# Recognition of a Bacteroidales DUF3876 protein by a nanobody

The starting design was a 118-residue nanobody set against a DUF3876 domain-containing protein from Bacteroidales, possibly a single domain of it. All structures and changes in binding were predicted, and none was measured.

Target sequence: MYRKEYIPAQAVDSNFRMADLQGRWKNSFGSPEVEVVRSGHGYRITYSYKTGVSITTRLFRYGGTVFFNLYGWIAIYYDPLRDVLTLSTEGDYYRVED

Starting nanobody: QVQLQESGGGLVQAGGSLRLSCAASGSLSGIIFMGWYRQAPGKEREFVAAILGGILPIYADSVKGRFTISRDNAKNTVYLQMNSLKPEDTAVYYCAVEKRGRGGEVYWGQGTQVTVSS

Co-folded model of the target and the binder:
Amino acid sequence: MYRKEYIPAQAVDSNFRMADLQGRWKNSFGSPEVEVVRSGHGYRITYSYKTGVSITTRLFRYGGTVFFNLYGWIAIYYDPLRDVLTLSTEGDYYRVED
Amino acid sequence: QVQLQESGGGLVQAGGSLRLSCAASGSLSGIIFMGWYRQAPGKEREFVAAILGGILPIYADSVKGRFTISRDNAKNTVYLQMNSLKPEDTAVYYCAVEKRGRGGEVYWGQGTQVTVSS
């Protein structure tokens, strides 16, 4: 079984700020919900499983690409025109309003 | 549809060890969480340990350093090695699996009793 990696078809646009990623995000495939929050000098991402477990780790930015390490390095892409967050391991996430 | 069968529970003296197994069968694609919860009489079910994304083990603080979770992907089985057992570890231990899917697909086993005597 191939491990799918999601990379947006259009060129990655680095013209966004880390603050633009803040909020809660859900995808249509039932992957864990994610939340990005500012914490001190940086940003953190939280994965929330339906079993009730959550895990939080730091976000890093190198060049125009955002990454985190949960069970390997995961790239995050953001399309500011559509407000879509893409995780390389899970695909597209759409913002959840409060 | 996922079926989960726990085994390996029993009666053990404090300080002893047990190894639990949870074998998964059925439709197994898309598993993102596989692990263990426990419930003592009169208490809420609580998290023990899990493997996230098939790779990352995590533990409740109360068991960290004493319990080890592992998996055998070929057998679709997760194991919980429980060392240095204490009477407060006494509970029914449940295997839990989460799959990707709409509406949240969480599956639970029937449970296996662990009893730790002093």

Residues are numbered sequentially along each chain, without an antibody numbering scheme. In CDR1, the binder's Ile32 and Phe33 lay against target Tyr49 and its surroundings, while framework Tyr37 and Phe47 met target Thr51 and Val53. In CDR2, Leu52 covered target Tyr49 and Ile55, and Leu56 reached target Leu70 and Tyr71. CDR3 supplied salt bridges, from Glu98 to target Lys50 and from Arg100 to target Glu90.

Each trial mutated the best binder so far, called the reference.

## Trial 1

For the Gly101Thr variant, the predicted strength of binding grew. This CDR3 position kept its backbone hydrogen bond to target Phe29, and neighbouring Arg100 gained contact with target Ser31. Threonine, being less flexible than glycine, may have steadied the loop. The variant became the reference.

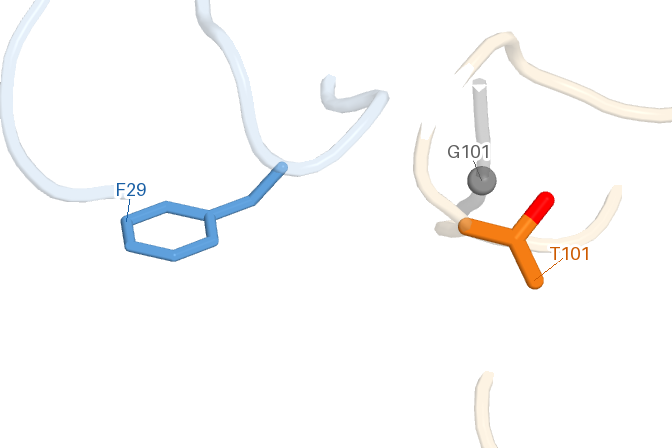
Gly101Thr beside target Phe29, with the old side chain gray, the new one orange and target residues blue. The close-ups each come from a single predicted structure, whose polar contacts are dashed; some don't hold up in repeat predictions, and the text doesn't count them.

## Trial 2

Phe33Leu + Leu52Phe + Gly104Tyr was judged a large loss for predicted binding. No reliable pose emerged. Binder Phe33 and Leu52 had shared target Tyr49, and Gly104 had grazed target Lys50. Reshaping the hydrophobic patch or crowding CDR3 could each have been responsible.

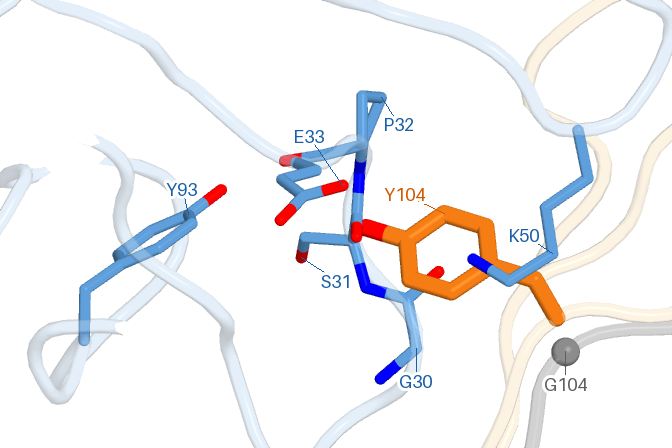
Gly104Tyr laid onto the earlier pose, near target Gly30 to Glu33, Lys50 and Tyr93.

## Trial 3

With Gly103Val + Gly104Leu + Val106Ala, the modelled complex seemed far more loosely bound, and its arrangement was uncertain. The glycines had contributed little contact but may have allowed CDR3 to turn. Alanine also offered less surface where Val106 had rested on target Lys50 and Thr51.

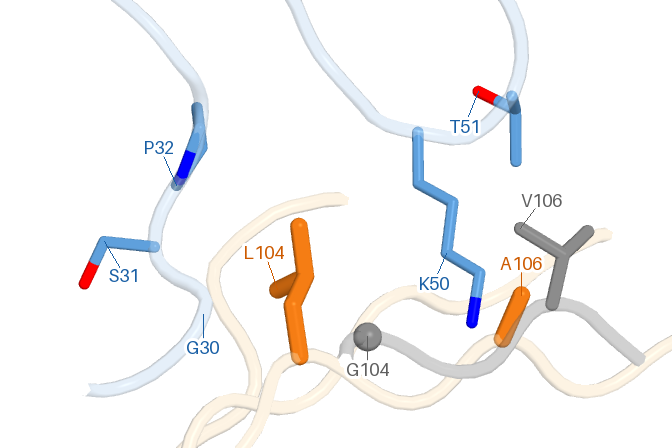
Gly104Leu and Val106Ala near target Gly30 to Pro32, Lys50 and Thr51.

## Trial 4

Computed against the reference, Ile32Val was negative for binding. Valine still met target Pro32 and Tyr49, so the contacts did not explain the loss. With one carbon fewer, it may have filled the space less snugly.

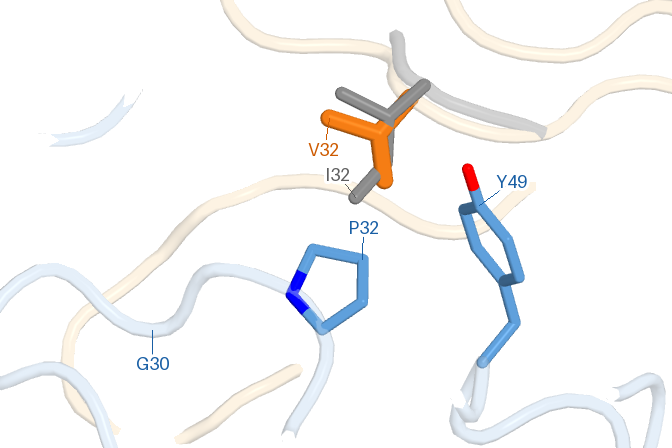
Ile32Val with target Gly30, Pro32 and Tyr49.

## Trial 5

Swapped into the reference, Ile32Ala + Arg102Asn + Gly103Asp severely impaired predicted binding. Ala32 retained target Pro32 and Tyr49 as partners, Asn102 only skimmed the target's Ser28 to Gly30 loop, and Asp103 found no lasting partner. Thinner packing or the more negative CDR3 may have mattered.

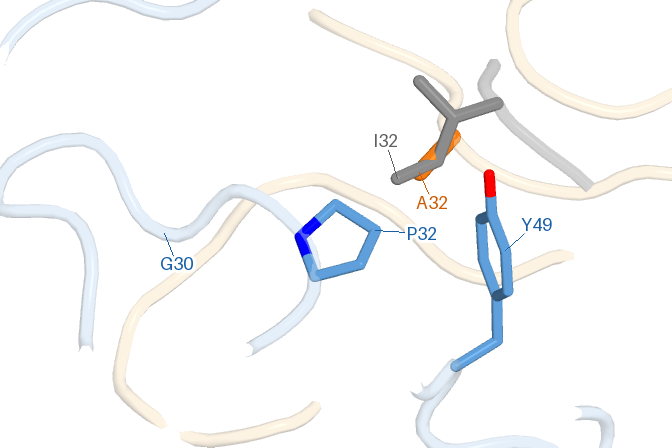
Ile32Ala with target Gly30, Pro32 and Tyr49.

## Trial 6

For Leu52Val + Ile55Arg + Thr101Gly, the computed strength of binding shrank. The shorter Val52 held target Tyr49 but lost target Ile55. Arg55 added a hydrogen bond to the backbone of target Tyr71, apparently too little to offset the reduced packing and the return to glycine at 101.

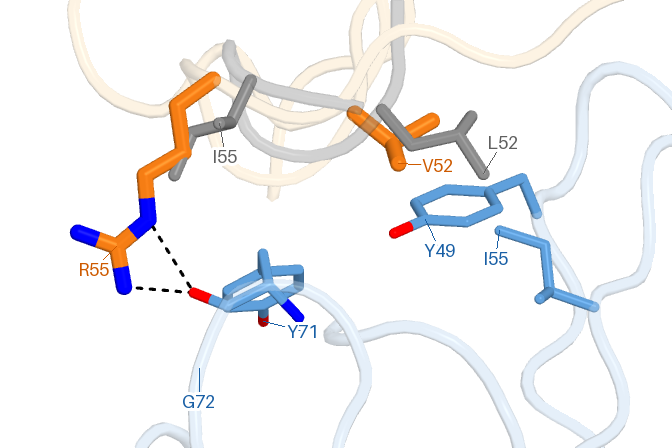
Leu52Val and Ile55Arg among target Tyr49, Ile55, Tyr71 and Gly72.

## Trial 7

Ile58Val + Glu98Trp + Gly104Ile amounted to a heavy predicted loss, with no dependable pose. Binder Ile58 and Gly104 had been peripheral. Glu98, however, had paired with target Lys50 and hydrogen-bonded to the backbone of target Lys50 and Thr51. Tryptophan cannot replace that carboxylate, making it the likeliest cause.

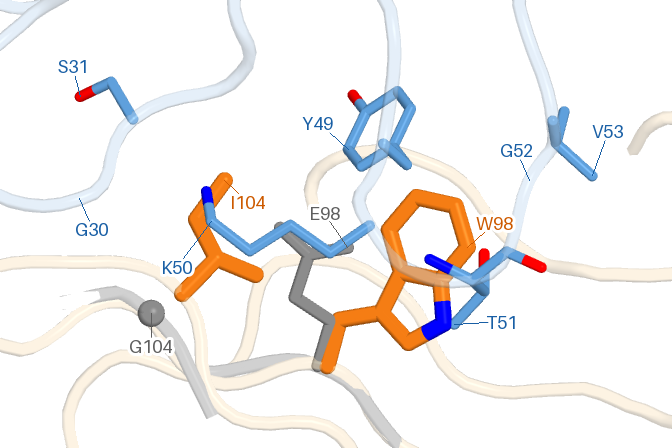
Glu98Trp and Gly104Ile laid onto the earlier pose, near target Gly30, Ser31 and Tyr49 to Val53.

## Trial 8

With Glu98Tyr + Lys99Tyr + Arg100Tyr, the complex seemed much less tightly bound in prediction and could not be placed with confidence. Binder Lys99 had hardly engaged the target, but neutral rings at 98 and 100 removed the charges that paired with target Lys50 and Glu90.

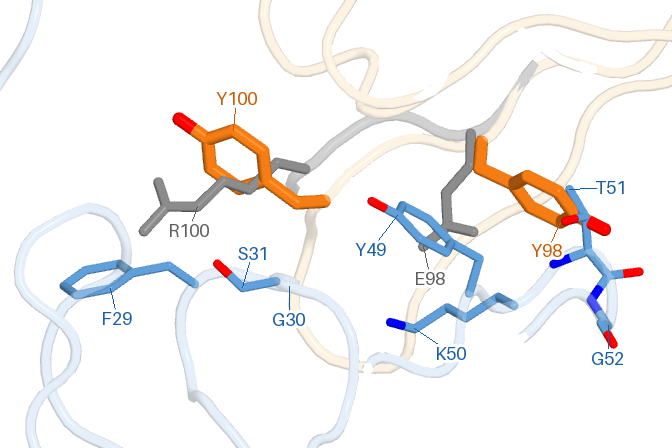
Arg100Tyr and Glu98Tyr laid onto the earlier pose, near target Phe29 to Ser31 and Tyr49 to Gly52.

## Trial 9

Relative to the reference, Phe33Leu + Gly53Pro + Ile58Val was computed to be strongly negative for binding. Leu33 lost target Thr51, Pro53 made no stable contact, and Val58 stayed marginal. Binder Tyr37 shifted its hydrogen bond from the backbone of target Thr51 to the side chain, and Glu98 lost its salt bridge, suggesting that the disturbance had spread.

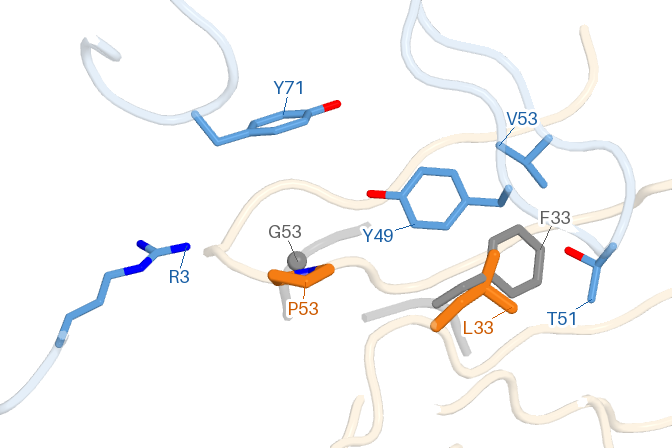
Phe33Leu and Gly53Pro with target Arg3, Tyr49, Thr51, Val53 and Tyr71.

## Trial 10

Introducing Gly53Trp + Leu56Gly + Val106Leu greatly impaired modelled binding. Trp53 found no steady partner, Gly56 gave up most of the contact with target Tyr71, and Leu106 kept target Thr51 but left Lys50. Although binder Ile55 gained target Leu70, the Glu98 salt bridge disappeared, perhaps displaced by the larger leucine.

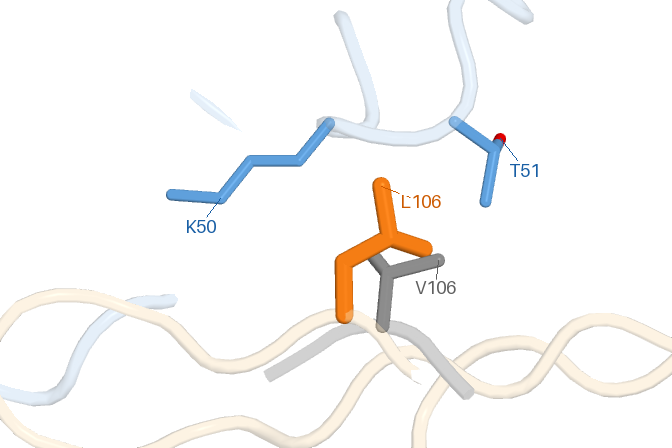
Val106Leu beside target Lys50 and Thr51.

## Trial 11

For Glu98Tyr alone, predicted binding strength fell sharply, and no trustworthy pose remained. This mutation was thus sufficient to account for the result of trial 8. The target's Lys50–Thr51 loop appeared to need a compact, negatively charged hydrogen-bond acceptor, which a bulky phenol could not imitate.

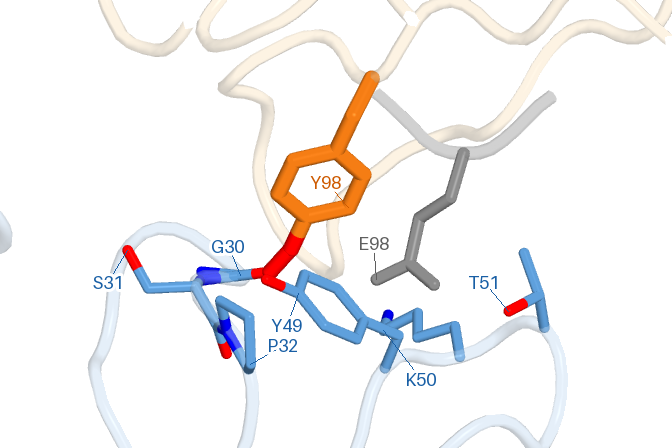
Glu98Tyr with target Gly30 to Pro32 and Tyr49 to Thr51.

## Trial 12

Leu52Ile + Ile58Thr + Lys99Phe proved a major loss for computed binding, leaving the pose unresolved. Binder Leu52 had lain on target Tyr49 and Ile55, whereas Ile58 had only brushed target Val53 and Ile55, and Lys99 target Gly30. These contacts did not single out a cause.

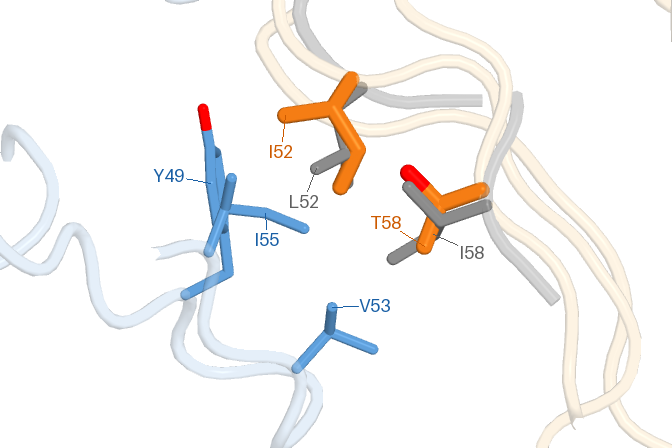
Leu52Ile and Ile58Thr near target Tyr49, Val53 and Ile55.

## Trial 13

With Leu52Ile + Lys99Arg + Thr101Gly, the modelled complex seemed about as tightly bound as the reference, which was retained. Ile52 kept target Tyr49 and exchanged target Ile55 for Leu70 and Tyr71. Arg99 made no lasting contact, and Arg100 lost its packing against target Ser31. Isoleucine could therefore be accommodated at 52, casting suspicion on the other mutations of trial 12.

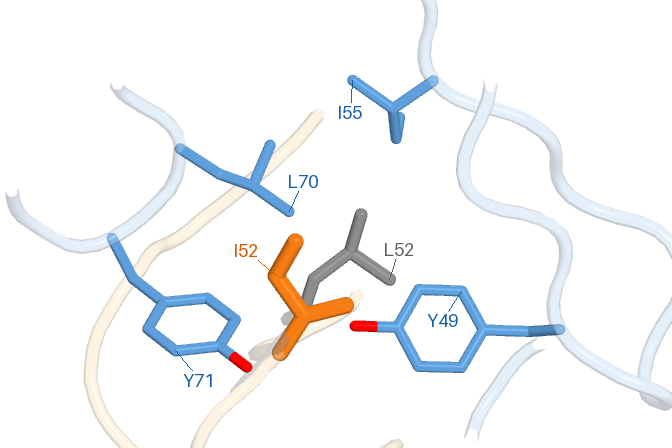
Leu52Ile among target Tyr49, Ile55, Leu70 and Tyr71.

## Trial 14

Computed against the reference, Ile32Val + Gly53Asn + Arg102Pro was positive for binding. Where Gly53 had scarcely reached the target, asparagine hydrogen-bonded to target Tyr49, Tyr71 and Glu90, its amide being both donor and acceptor. Val32 kept the same partners, and Pro102 remained peripheral. Since Ile32Val alone had been unfavorable, Asn53 was the plausible, though unisolated, source of the gain. All three mutations were carried forward.

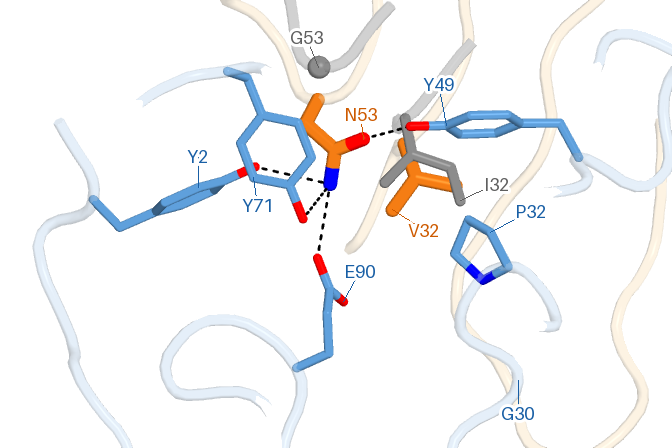
Gly53Asn and Ile32Val with target Tyr2, Gly30, Pro32, Tyr49, Tyr71 and Glu90.

## Trial 15

Placed in the new reference, Asn53Tyr + Leu56Met + Arg100Leu badly weakened predicted binding and gave no credible pose. Binder Leu56 had rested on target Leu70 and Tyr71. Probably more important, Asn53 and Arg100 had both bonded to target Glu90, and the mutations removed the amide and the positive charge together.

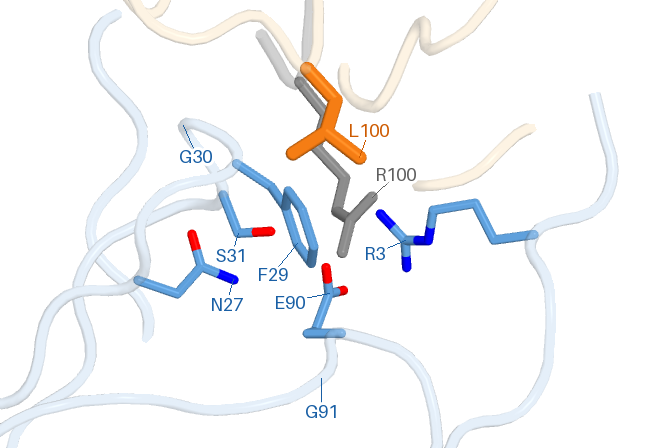
Arg100Leu near target Arg3, Asn27, Phe29 to Ser31, Glu90 and Gly91.

## Trial 16

For Leu52Gly + Asn53Gln + Arg100Asn, the expected strength of binding dropped steeply, with no secure pose. Glycine removed the side chain covering target Tyr49 and Ile55, glutamine lengthened the amide's reach, and asparagine could not form a salt bridge with target Glu90. Their separate costs were unknown.

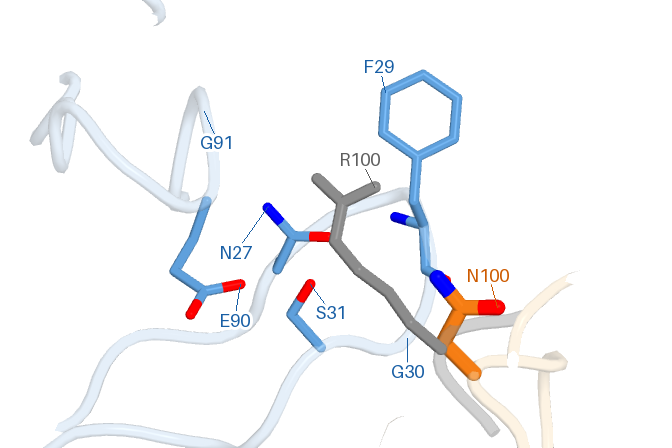
Arg100Asn near target Asn27, Phe29 to Ser31, Glu90 and Gly91.

## Trial 17

Leu28Phe + Met34Ser + Ile55Ala registered as a gain for predicted binding. Neither CDR1 position engaged the target steadily, before or after. Binder Ile55 had leaned on target Tyr2 and Tyr71, whereas alanine merely grazed Tyr71, and Glu98 lost its hydrogen bond to the backbone of target Thr51. The contacts did not explain the improvement. This variant became the reference.

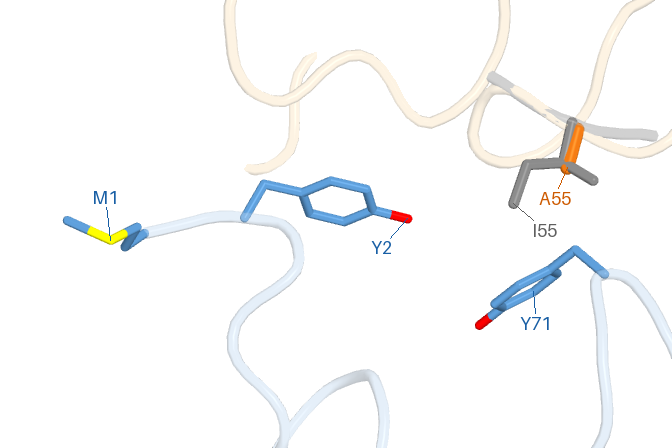
Ile55Ala with target Met1, Tyr2 and Tyr71.

## Trial 18

With Leu52Val + Asn53Leu + Gly103Arg, the predicted complex seemed far looser. Val52 kept its partners and Arg103 found none. Leu53, similar to asparagine in size but nonpolar, touched target Leu70 and forfeited the hydrogen bonds to target Tyr49 and Glu90, a likely source of the loss. Binder Leu56 also left target Leu70, and Val106 left target Thr51.

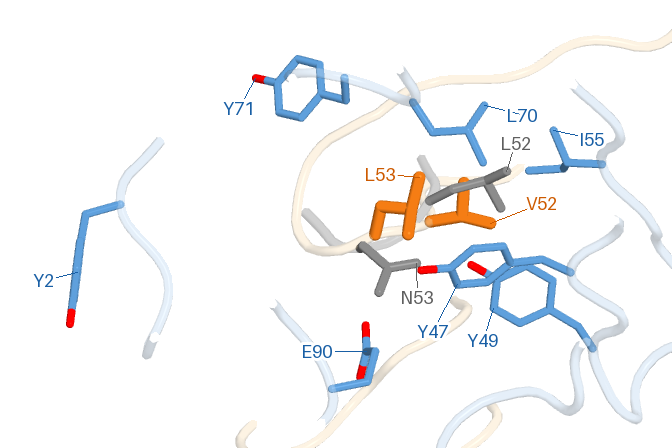
Asn53Leu and Leu52Val among target Tyr2, Tyr47, Tyr49, Ile55, Leu70, Tyr71 and Glu90.

## Trial 19

Compared with the reference, Pro102Arg was essentially flat for computed binding. Both residues only skirted target Ser28 and Phe29. This reversion suggested that proline had contributed little in trial 14, strengthening the case for Asn53. The reference kept its proline.

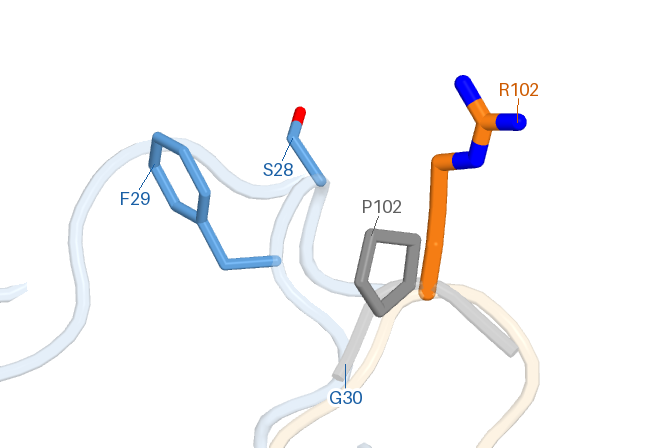
Pro102Arg beside target Ser28, Phe29 and Gly30.

## What the target wants from a binder

The best design came from trial 17 and carried Leu28Phe + Ile32Val + Met34Ser + Gly53Asn + Ile55Ala + Gly101Thr + Arg102Pro. It was predicted to bind far better than the starting nanobody, through a confidently modelled interface.

Final nanobody: QVQLQESGGGLVQAGGSLRLSCAASGSFSGIVFSGWYRQAPGKEREFVAAILNGALPIYADSVKGRFTISRDNAKNTVYLQMNSLKPEDTAVYYCAVEKRTPGGEVYWGQGTQVTVSS

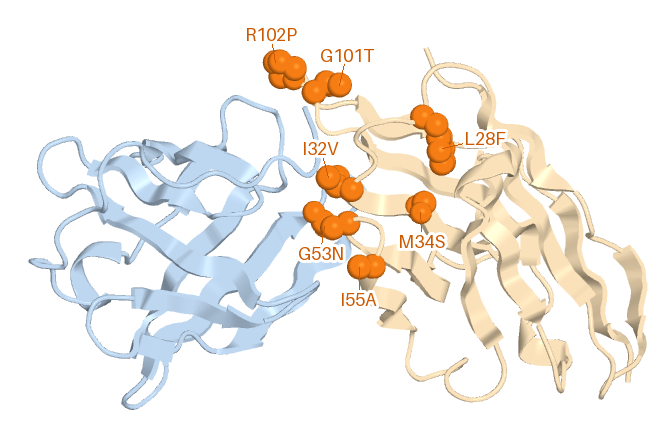
The final complex, with the target pale blue, the binder pale orange and side chains that differ from the start as orange spheres.

The predictions favored a hydrophobic patch bordered by well-matched polar groups. On the binder, Phe33, leucine or isoleucine at 52, and an aliphatic residue at 32 covered target Tyr49, with isoleucine preferred to valine at 32 in the only direct comparison. Binder Leu56 met target Leu70 and Tyr71, while Tyr37, Phe47 and Val106 supported the target's Lys50 to Val53 segment.

Among the binder's polar positions, the clearest preference was for glutamate at 98, facing target Lys50. The models also favored Arg100 opposite target Glu90, a short amide at 53 linking target Tyr49 and Glu90, and threonine over glycine at 101. Binder position 102 accepted proline or arginine, and position 55 did not need a large side chain.

The predictions disfavored aromatic rings at 98, loss of the charge at 100, and bulky or nonpolar replacements at 53. Every variant that replaced Gly103 or Gly104 also fared much worse. Apart from the result at 98, these warnings came from combined mutations and remain inferences.